The surface this nanobody covers belongs to a bacterial phosphotyrosine protein phosphatase I domain-containing protein. It is made mostly of helices and loops, with exposed hydrophobic side chains among charged ones. All structures and binding outcomes here are computed, not measured.

Target sequence: MNLLFICSQNKRRSLTAEKIFNGYNGHRAYSAGTESNSRIKVTPGLLKQADIIFCMEKKHVRRIREKYPDIVDGKKLICLNIHDDYEFMDRELQELLESYVYEYIS

Starting nanobody, numbered sequentially along its chain: QWQLVESGGGLVQAGGSLRLSCTASGFTYPISVEAWYRQTAGNEREWVAFISSKGYTDYAKSVKGRFTISRDNAKNTVYLQMNSLKPEDTAVYYCATFTKDEDGNIYEHWGQGTPVTVSS

Computed backbone of the complex, before any changes:
């Protein structure tokens, strides 16, 4: 499956998710941010190719639904409720991501 | 100009051990995380282990308890000690270095890869 992880700036939470889940069980992981200064910004192309979209917070869910309703409608979209409290590859962040995401990608 | 030089790969029988090394130099921004990834033909590069600049470590589920990542600051080298190797550990192993600038931007740097083959 193609897994898309979304946070605000794609520097910490969503980038960590991409880096730990890409290749797991044959899946492909991508990440992007909702904000203009993101490392990689969300695009229609990234959303279209995703089989599952994981958003870190509800504000990210709302942002992509408002901006790309025709693409996001009917997509499997999961909100992880992981707040912006972690550095890139933080051990606790990895544990949270694994505990929440594995049930969808096993 | 930055460099990542990997070594230590090879052929080993199941149950055996190998130690991979990755020597880093010449980065513009401070190192935030160093990691090992592995890749089999036709598949994506898969995370194996990381070590932070503060020495925190973590491991992919498939290698926990068998692999150990460590750093020798005097040699500017990161190691992956691989014990109890299984045929499914057969892959090309890449070291990766992630640097962070003052604005929090992450930059990826990848080694050339070192092949590891674990035979039955």
């Amino acid at each position: 499956m193609n897994l898309l992880f979304i946070c605000s700036q794609n520097k910490r939470r969503s980038l960590t998710a991409e880096k730990i889940f890409n290749g797991y069980n044959g899946h492909r992981a991508y990440s992007a941010g909702t904000e203009s200064n993101s490392r990689i910004k969300v695009t229609p192309g990234l959303l279209k190719q995703a089989d599952i979209i994981f958003c870190m917070e509800k504000k990210h869910v709302r942002r992509i639904r408002e901006k790309y309703p025709d693409i996001v409608d009917g997509k499997k979209l999961i909100c992880l409720n992981i707040h912006d409290d972690y550095e890139f590859m933080d051990r606790e962040l990895q544990e949270l991501l694994e505990s929440y995401v594995y049930e969808y990608i096993s | 100009q930055w460099q990542l030089v990997e070594s230590g790969g090879g052929l080993v029988q199941a149950g055996g051990s190998l130690r991979l090394s990755c020597t880093a130099s010449g980065f513009t921004y401070p190192i935030s995380v160093e990691a090992w990834y592995r890749q089999t033909a036709g598949n994506e590069r898969e995370w194996v282990a990381f070590i932070s600049s503060k020495g925190y470590t973590d491991y992919a589920k498939s290698v926990k308890g068998r692999f150990t990542i460590s750093r020798d600051n005097a040699k500017n080298t990161v190691y992956l000690q691989m014990n109890s190797l299984k045929p499914e550990d057969t892959a090309v192993y890449y070291c990766a270095t992630f640097t962070k600038d003052e604005d929090g931007n992450i930059y990826e740097h990848w080694g050339q890869g070192t092949p590891v083959t674990v035979s039955s």

At the start, the binder's V33, W47, F50, F98 and I106 cover the target's hydrophobic L15, I20, F88 and M89. Binder E44, K100 and E108 form salt bridges with target R28, E87 and K19, respectively. Mutations are always in the binder, and each mutant is built on the running best.

Relative to the starting design, would F98R, G104R and I106M be expected to raise or lower binding?

Prediction: Lower it sharply, most likely. F98 and I106 originally meet at target F88, also touching target K19 and L15 respectively, while G104 grazes target K11. The mutant cannot be placed reliably, but arginines near two target lysines, with less hydrophobic cover, are plausibly a poor match.

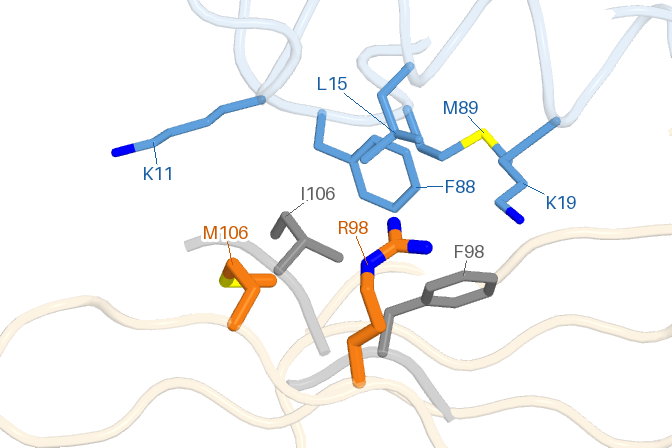
I106M and F98R overlaid on the earlier pose near target L15, K19 and F88, with old side chains gray, new ones orange and target residues blue. Each close-up shows one of several predicted models, with close polar atoms joined by dashes; the text follows the consensus of the predictions, so the two can differ.

What is the expected binding outcome of D58Q with N105D?

Prediction: Likely impaired. D105 turns a hydrogen bond to target K11 into a salt bridge, but Q58 only brushes target R91, Q94 and E95, and binder E108 stops packing against target K19. A new charge pair does not guarantee a net gain.

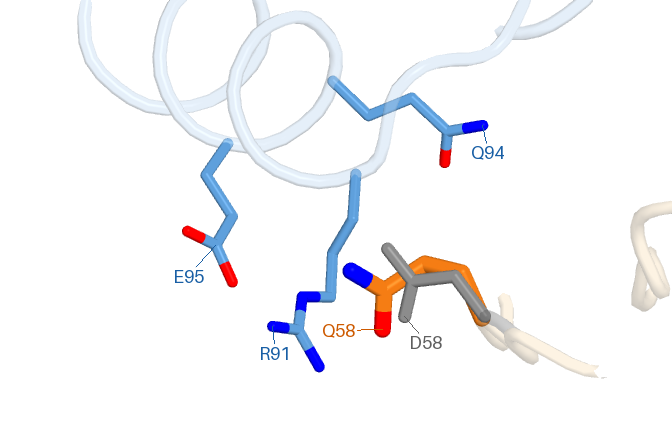
D58Q beside target R91, Q94 and E95.

Is this binder improved by F50I and Y59H, both in CDR2?

Prediction: It appears so, and both carry forward. I50 keeps phenylalanine's contact with target M89 but leaves target Q94, and binder V33 loses target F88. Position 59 has no steady contact before or after. Less bulk at 50 may suit this spot, though the mutations are not separated.

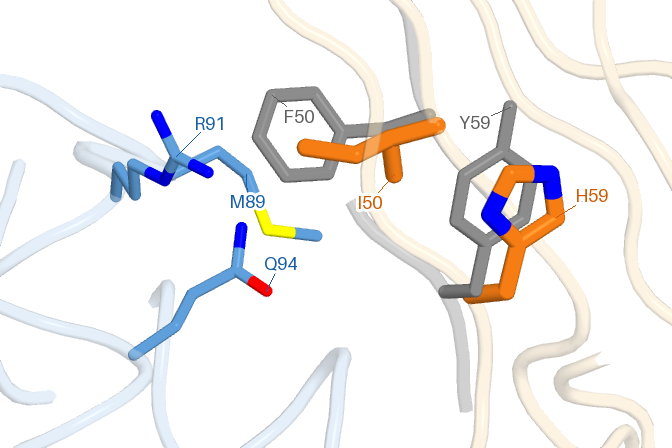
F50I and Y59H with target M89, R91 and Q94.

Are D58Q and F98E likely to strengthen binding?

Prediction: No, they probably weaken it greatly. D58 has only a glancing contact to lose, whereas F98 lies against target K19 and F88. No dependable pose emerges, and the likely lesson is that glutamate cannot replace this ring, even beside a lysine.

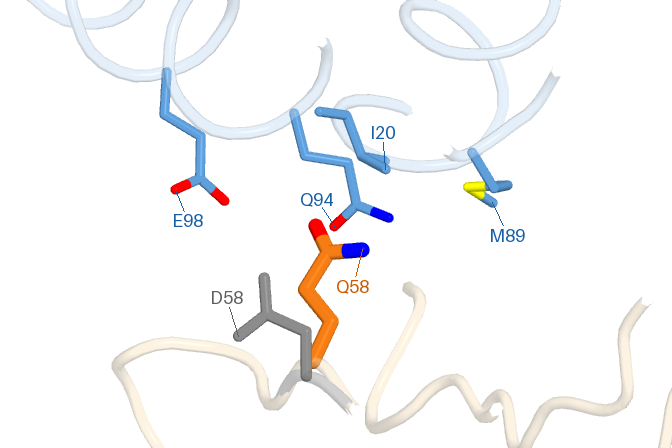
D58Q overlaid on the earlier pose near target Q94 and E98.

What do S32M and I50T do to the strength of the complex?

Prediction: They strengthen it, and both are kept. In CDR1, M32 reaches target E87 and F88, where serine has no lasting contact. The smaller T50 still touches target M89, while binder W47 and D58 gain packing against target E98 and Q94 respectively, suggesting a closer fit.

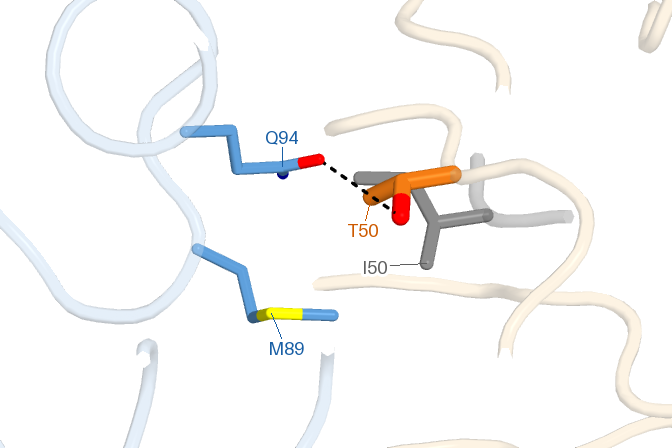
I50T beside target M89 and Q94.

Would you expect K54R and G55D to loosen the binder's hold?

Prediction: No, the hold is about unchanged, and neither is kept. These CDR2 positions make no steady target contact in either form, which may explain their tolerance.

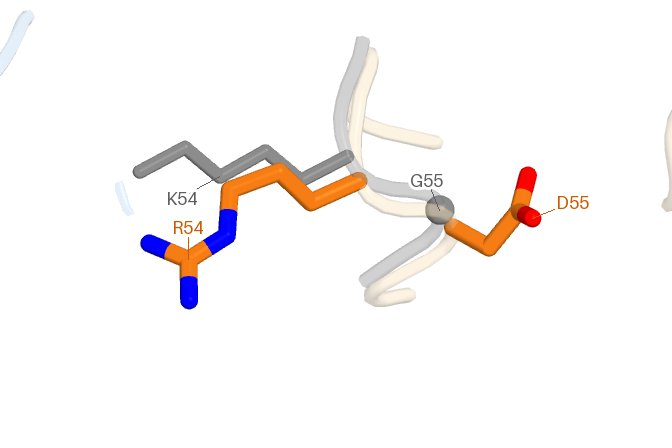
K54R and G55D, with no target residue close enough to draw.

Would T50F and D58R raise or lower binding relative to the running best?

Prediction: Lower it greatly, most likely. R58 replaces an acid near target E98 with salt bridges to target E95 and E98, which looks attractive. Yet F50 rests on target Q94 instead of M89, and binder W47 loses target E98. The added bulk may disturb the fit more than the charges help.

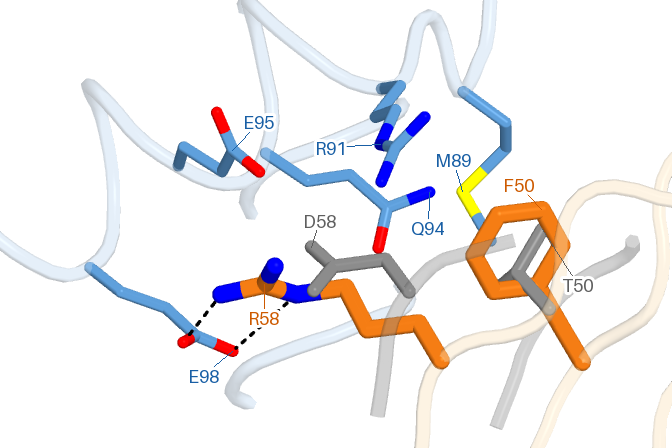
D58R and T50F with target M89, Q94, E95 and E98.

What outcome would you expect from V33M with T57W?

Prediction: Binding is likely much impaired. M33 still touches target M89, and W57, like threonine, only skims target R91. Binder W47, however, shifts from target E98 to M89 and Q94, and binder D58 loses its packing on Q94. The larger side chains may be displacing their neighbours.

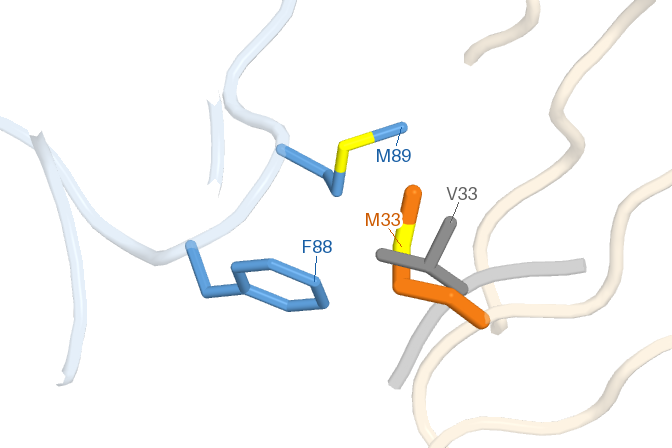
V33M beside target F88 and M89.

Do Y56F and D103N improve this binder?

Prediction: It appears not; little changes. Either ring at 56 lies against target R91, so the hydroxyl seems dispensable. N103 gives up a backbone hydrogen bond to target K11 with no evident net cost.

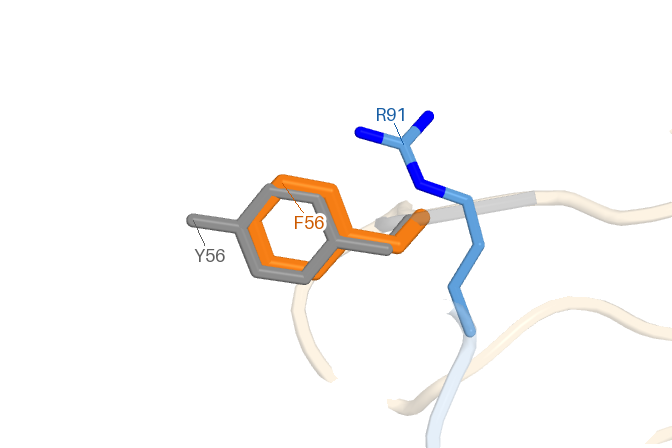
Y56F beside target R91.

Are M32V and T50F likely to strengthen binding?

Prediction: No, they probably weaken it. The shorter V32 no longer reaches target E87 and F88. F50 again trades target M89 for Q94, and binder W47 and D58 lose their packing on target E98 and Q94, consistent with a ring crowding that helix.

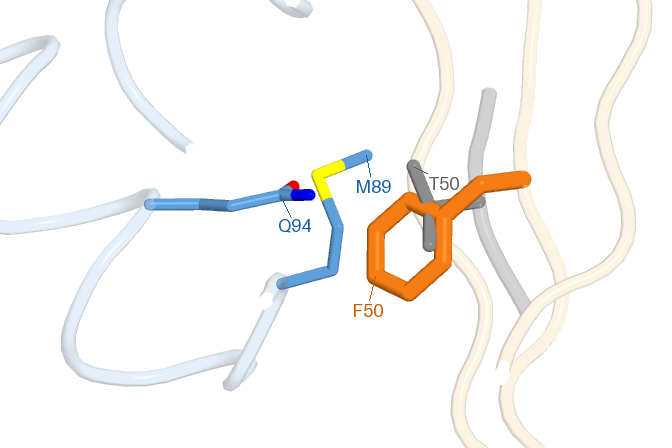
T50F beside target M89 and Q94.

What do T57N and G104E do to the strength of the complex?

Prediction: Nothing notable. Position 57 stays at the fringe of target R91. E104 brings an acid near target E87, where glycine merely grazes target K11, and binder D58 slips off target Q94, but both changes seem tolerated.

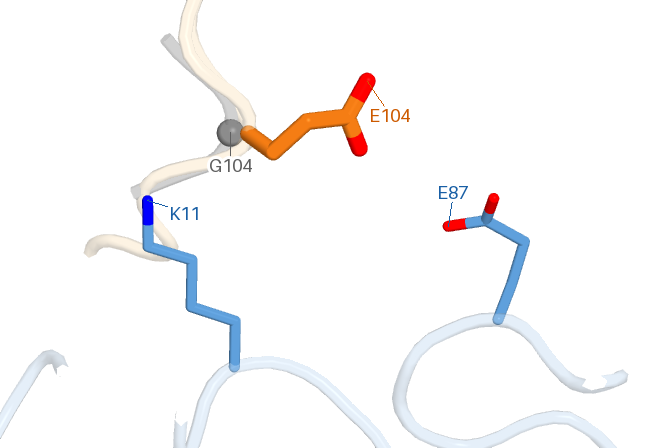
G104E with target K11 and E87.

Would you expect S52D, S53D and D58G to loosen the hold?

Prediction: No, they tighten it, and all three join the running best. Positions 52 and 53 make no steady contact before or after, so contacts reveal no role for them. G58 gives up packing on target Q94 but removes an acid near target E98, and binder W47 moves from E98 to Q94. Relief of repulsion may contribute.

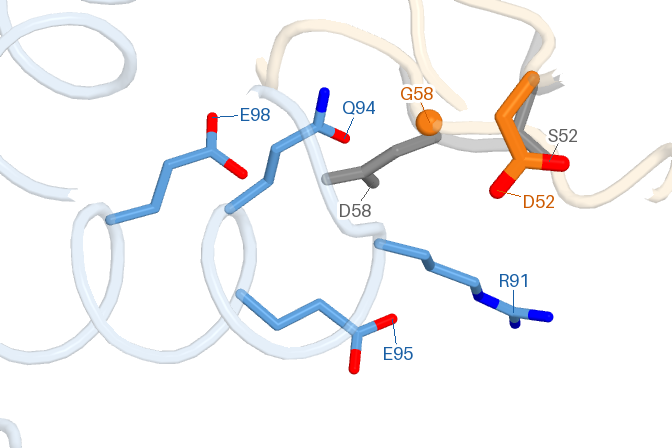
D58G and S52D with target R91, Q94, E95 and E98.

Would M32L, G104E and N105Q raise or lower binding?

Prediction: Neither, most likely. L32 keeps methionine's contact with target F88 and adds target E87. E104 sits near that same acid, and Q105 loses the hydrogen bond to target K11. These effects may be small or may cancel.

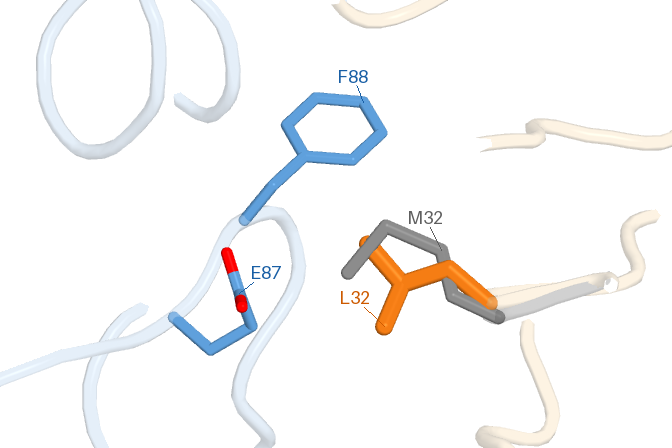
M32L beside target E87 and F88.

How should a mutant with T57V, I106L and E108Q compare with the running best?

Prediction: Its binding is likely severely impaired. T57 hardly touches the target, but I106 covers target L15 and F88, and E108 pairs with target K19. Without a trustworthy pose, the altered branching at 106 and lost charge at 108 remain only suspects.

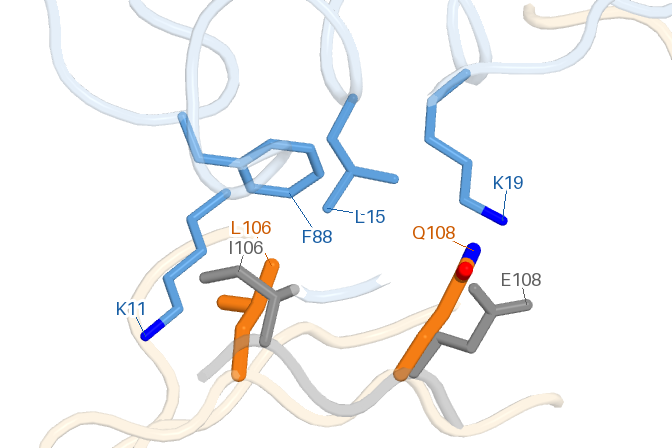
I106L and E108Q overlaid on the earlier pose near target L15, K19 and F88.

Is the binder improved by M32V and H59Y?

Prediction: It appears not; binding is comparable. V32 loses target F88, but binder V33 picks it up, perhaps compensating. Either residue at 59 only brushes target E98. Neither M32 nor H59 looks essential in this setting.

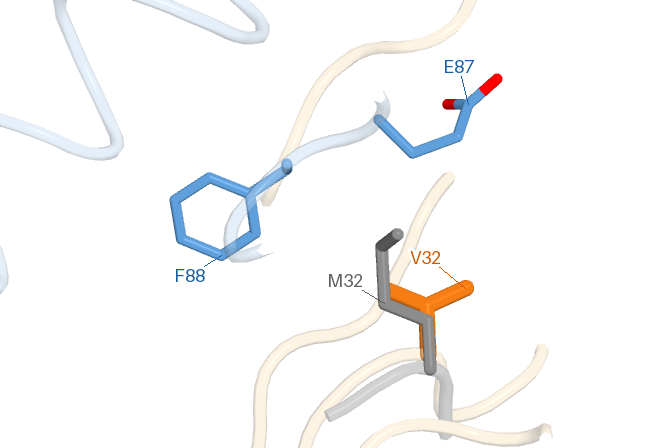
M32V with target E87 and F88.

Are T50F, D52S and G58N likely to strengthen binding?

Prediction: No, they probably weaken it. N58 gains hydrogen bonds to target Q94 and E98, and position 52 stays out of contact. F50 touches target K19, M89 and Q94 but forfeits threonine's hydrogen bond to Q94. Binder M32, Y37 and E46 lose packing on target F88, K19 and Y24 respectively, so local gains may come at the expense of the wider fit.

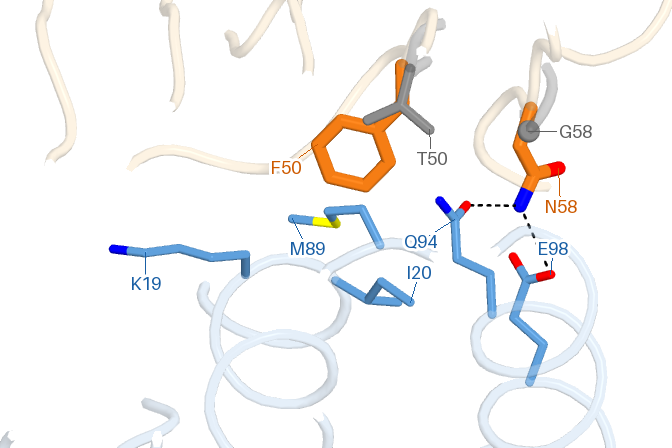
T50F and G58N with target K19, M89, Q94 and E98.

The overall best carries S32M, F50T, S52D, S53D, D58G and Y59H, and is predicted to bind far better than the start: QWQLVESGGGLVQAGGSLRLSCTASGFTYPIMVEAWYRQTAGNEREWVATIDDKGYTGHAKSVKGRFTISRDNAKNTVYLQMNSLKPEDTAVYYCATFTKDEDGNIYEHWGQGTPVTVSS

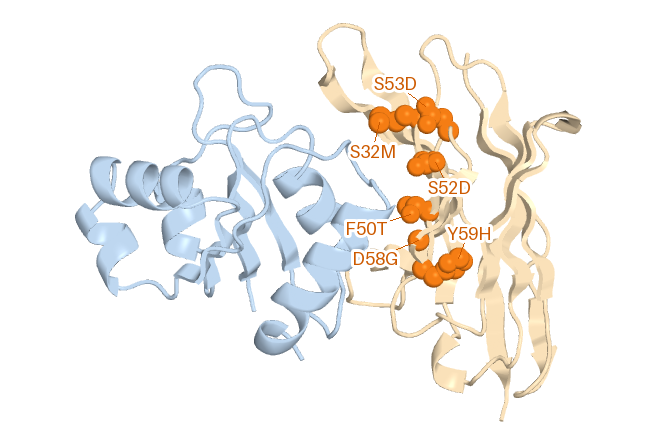
The whole final complex, with the target pale blue, the binder pale orange and side chains that differ from the start as orange spheres.

For this target, the predictions favor keeping CDR3's aromatic F98 and branched I106 over target F88, with acidic E108 facing target K19. They favor a small side chain at 50, such as threonine between target M89 and Q94, alongside compact V33 and G58. Methionine or leucine at 32 can reach target F88. Binder W47 on target I20, and the salt bridges from binder E44 and K100, also support the modelled interface, though they are never varied.

The predictions disfavor a charge at 98, a ring at 50, and added bulk at 33 and 57 together. Because the mutations come in groups, these preferences are inferences, but they suggest avoiding new salt bridges or hydrogen bonds that cost packing elsewhere.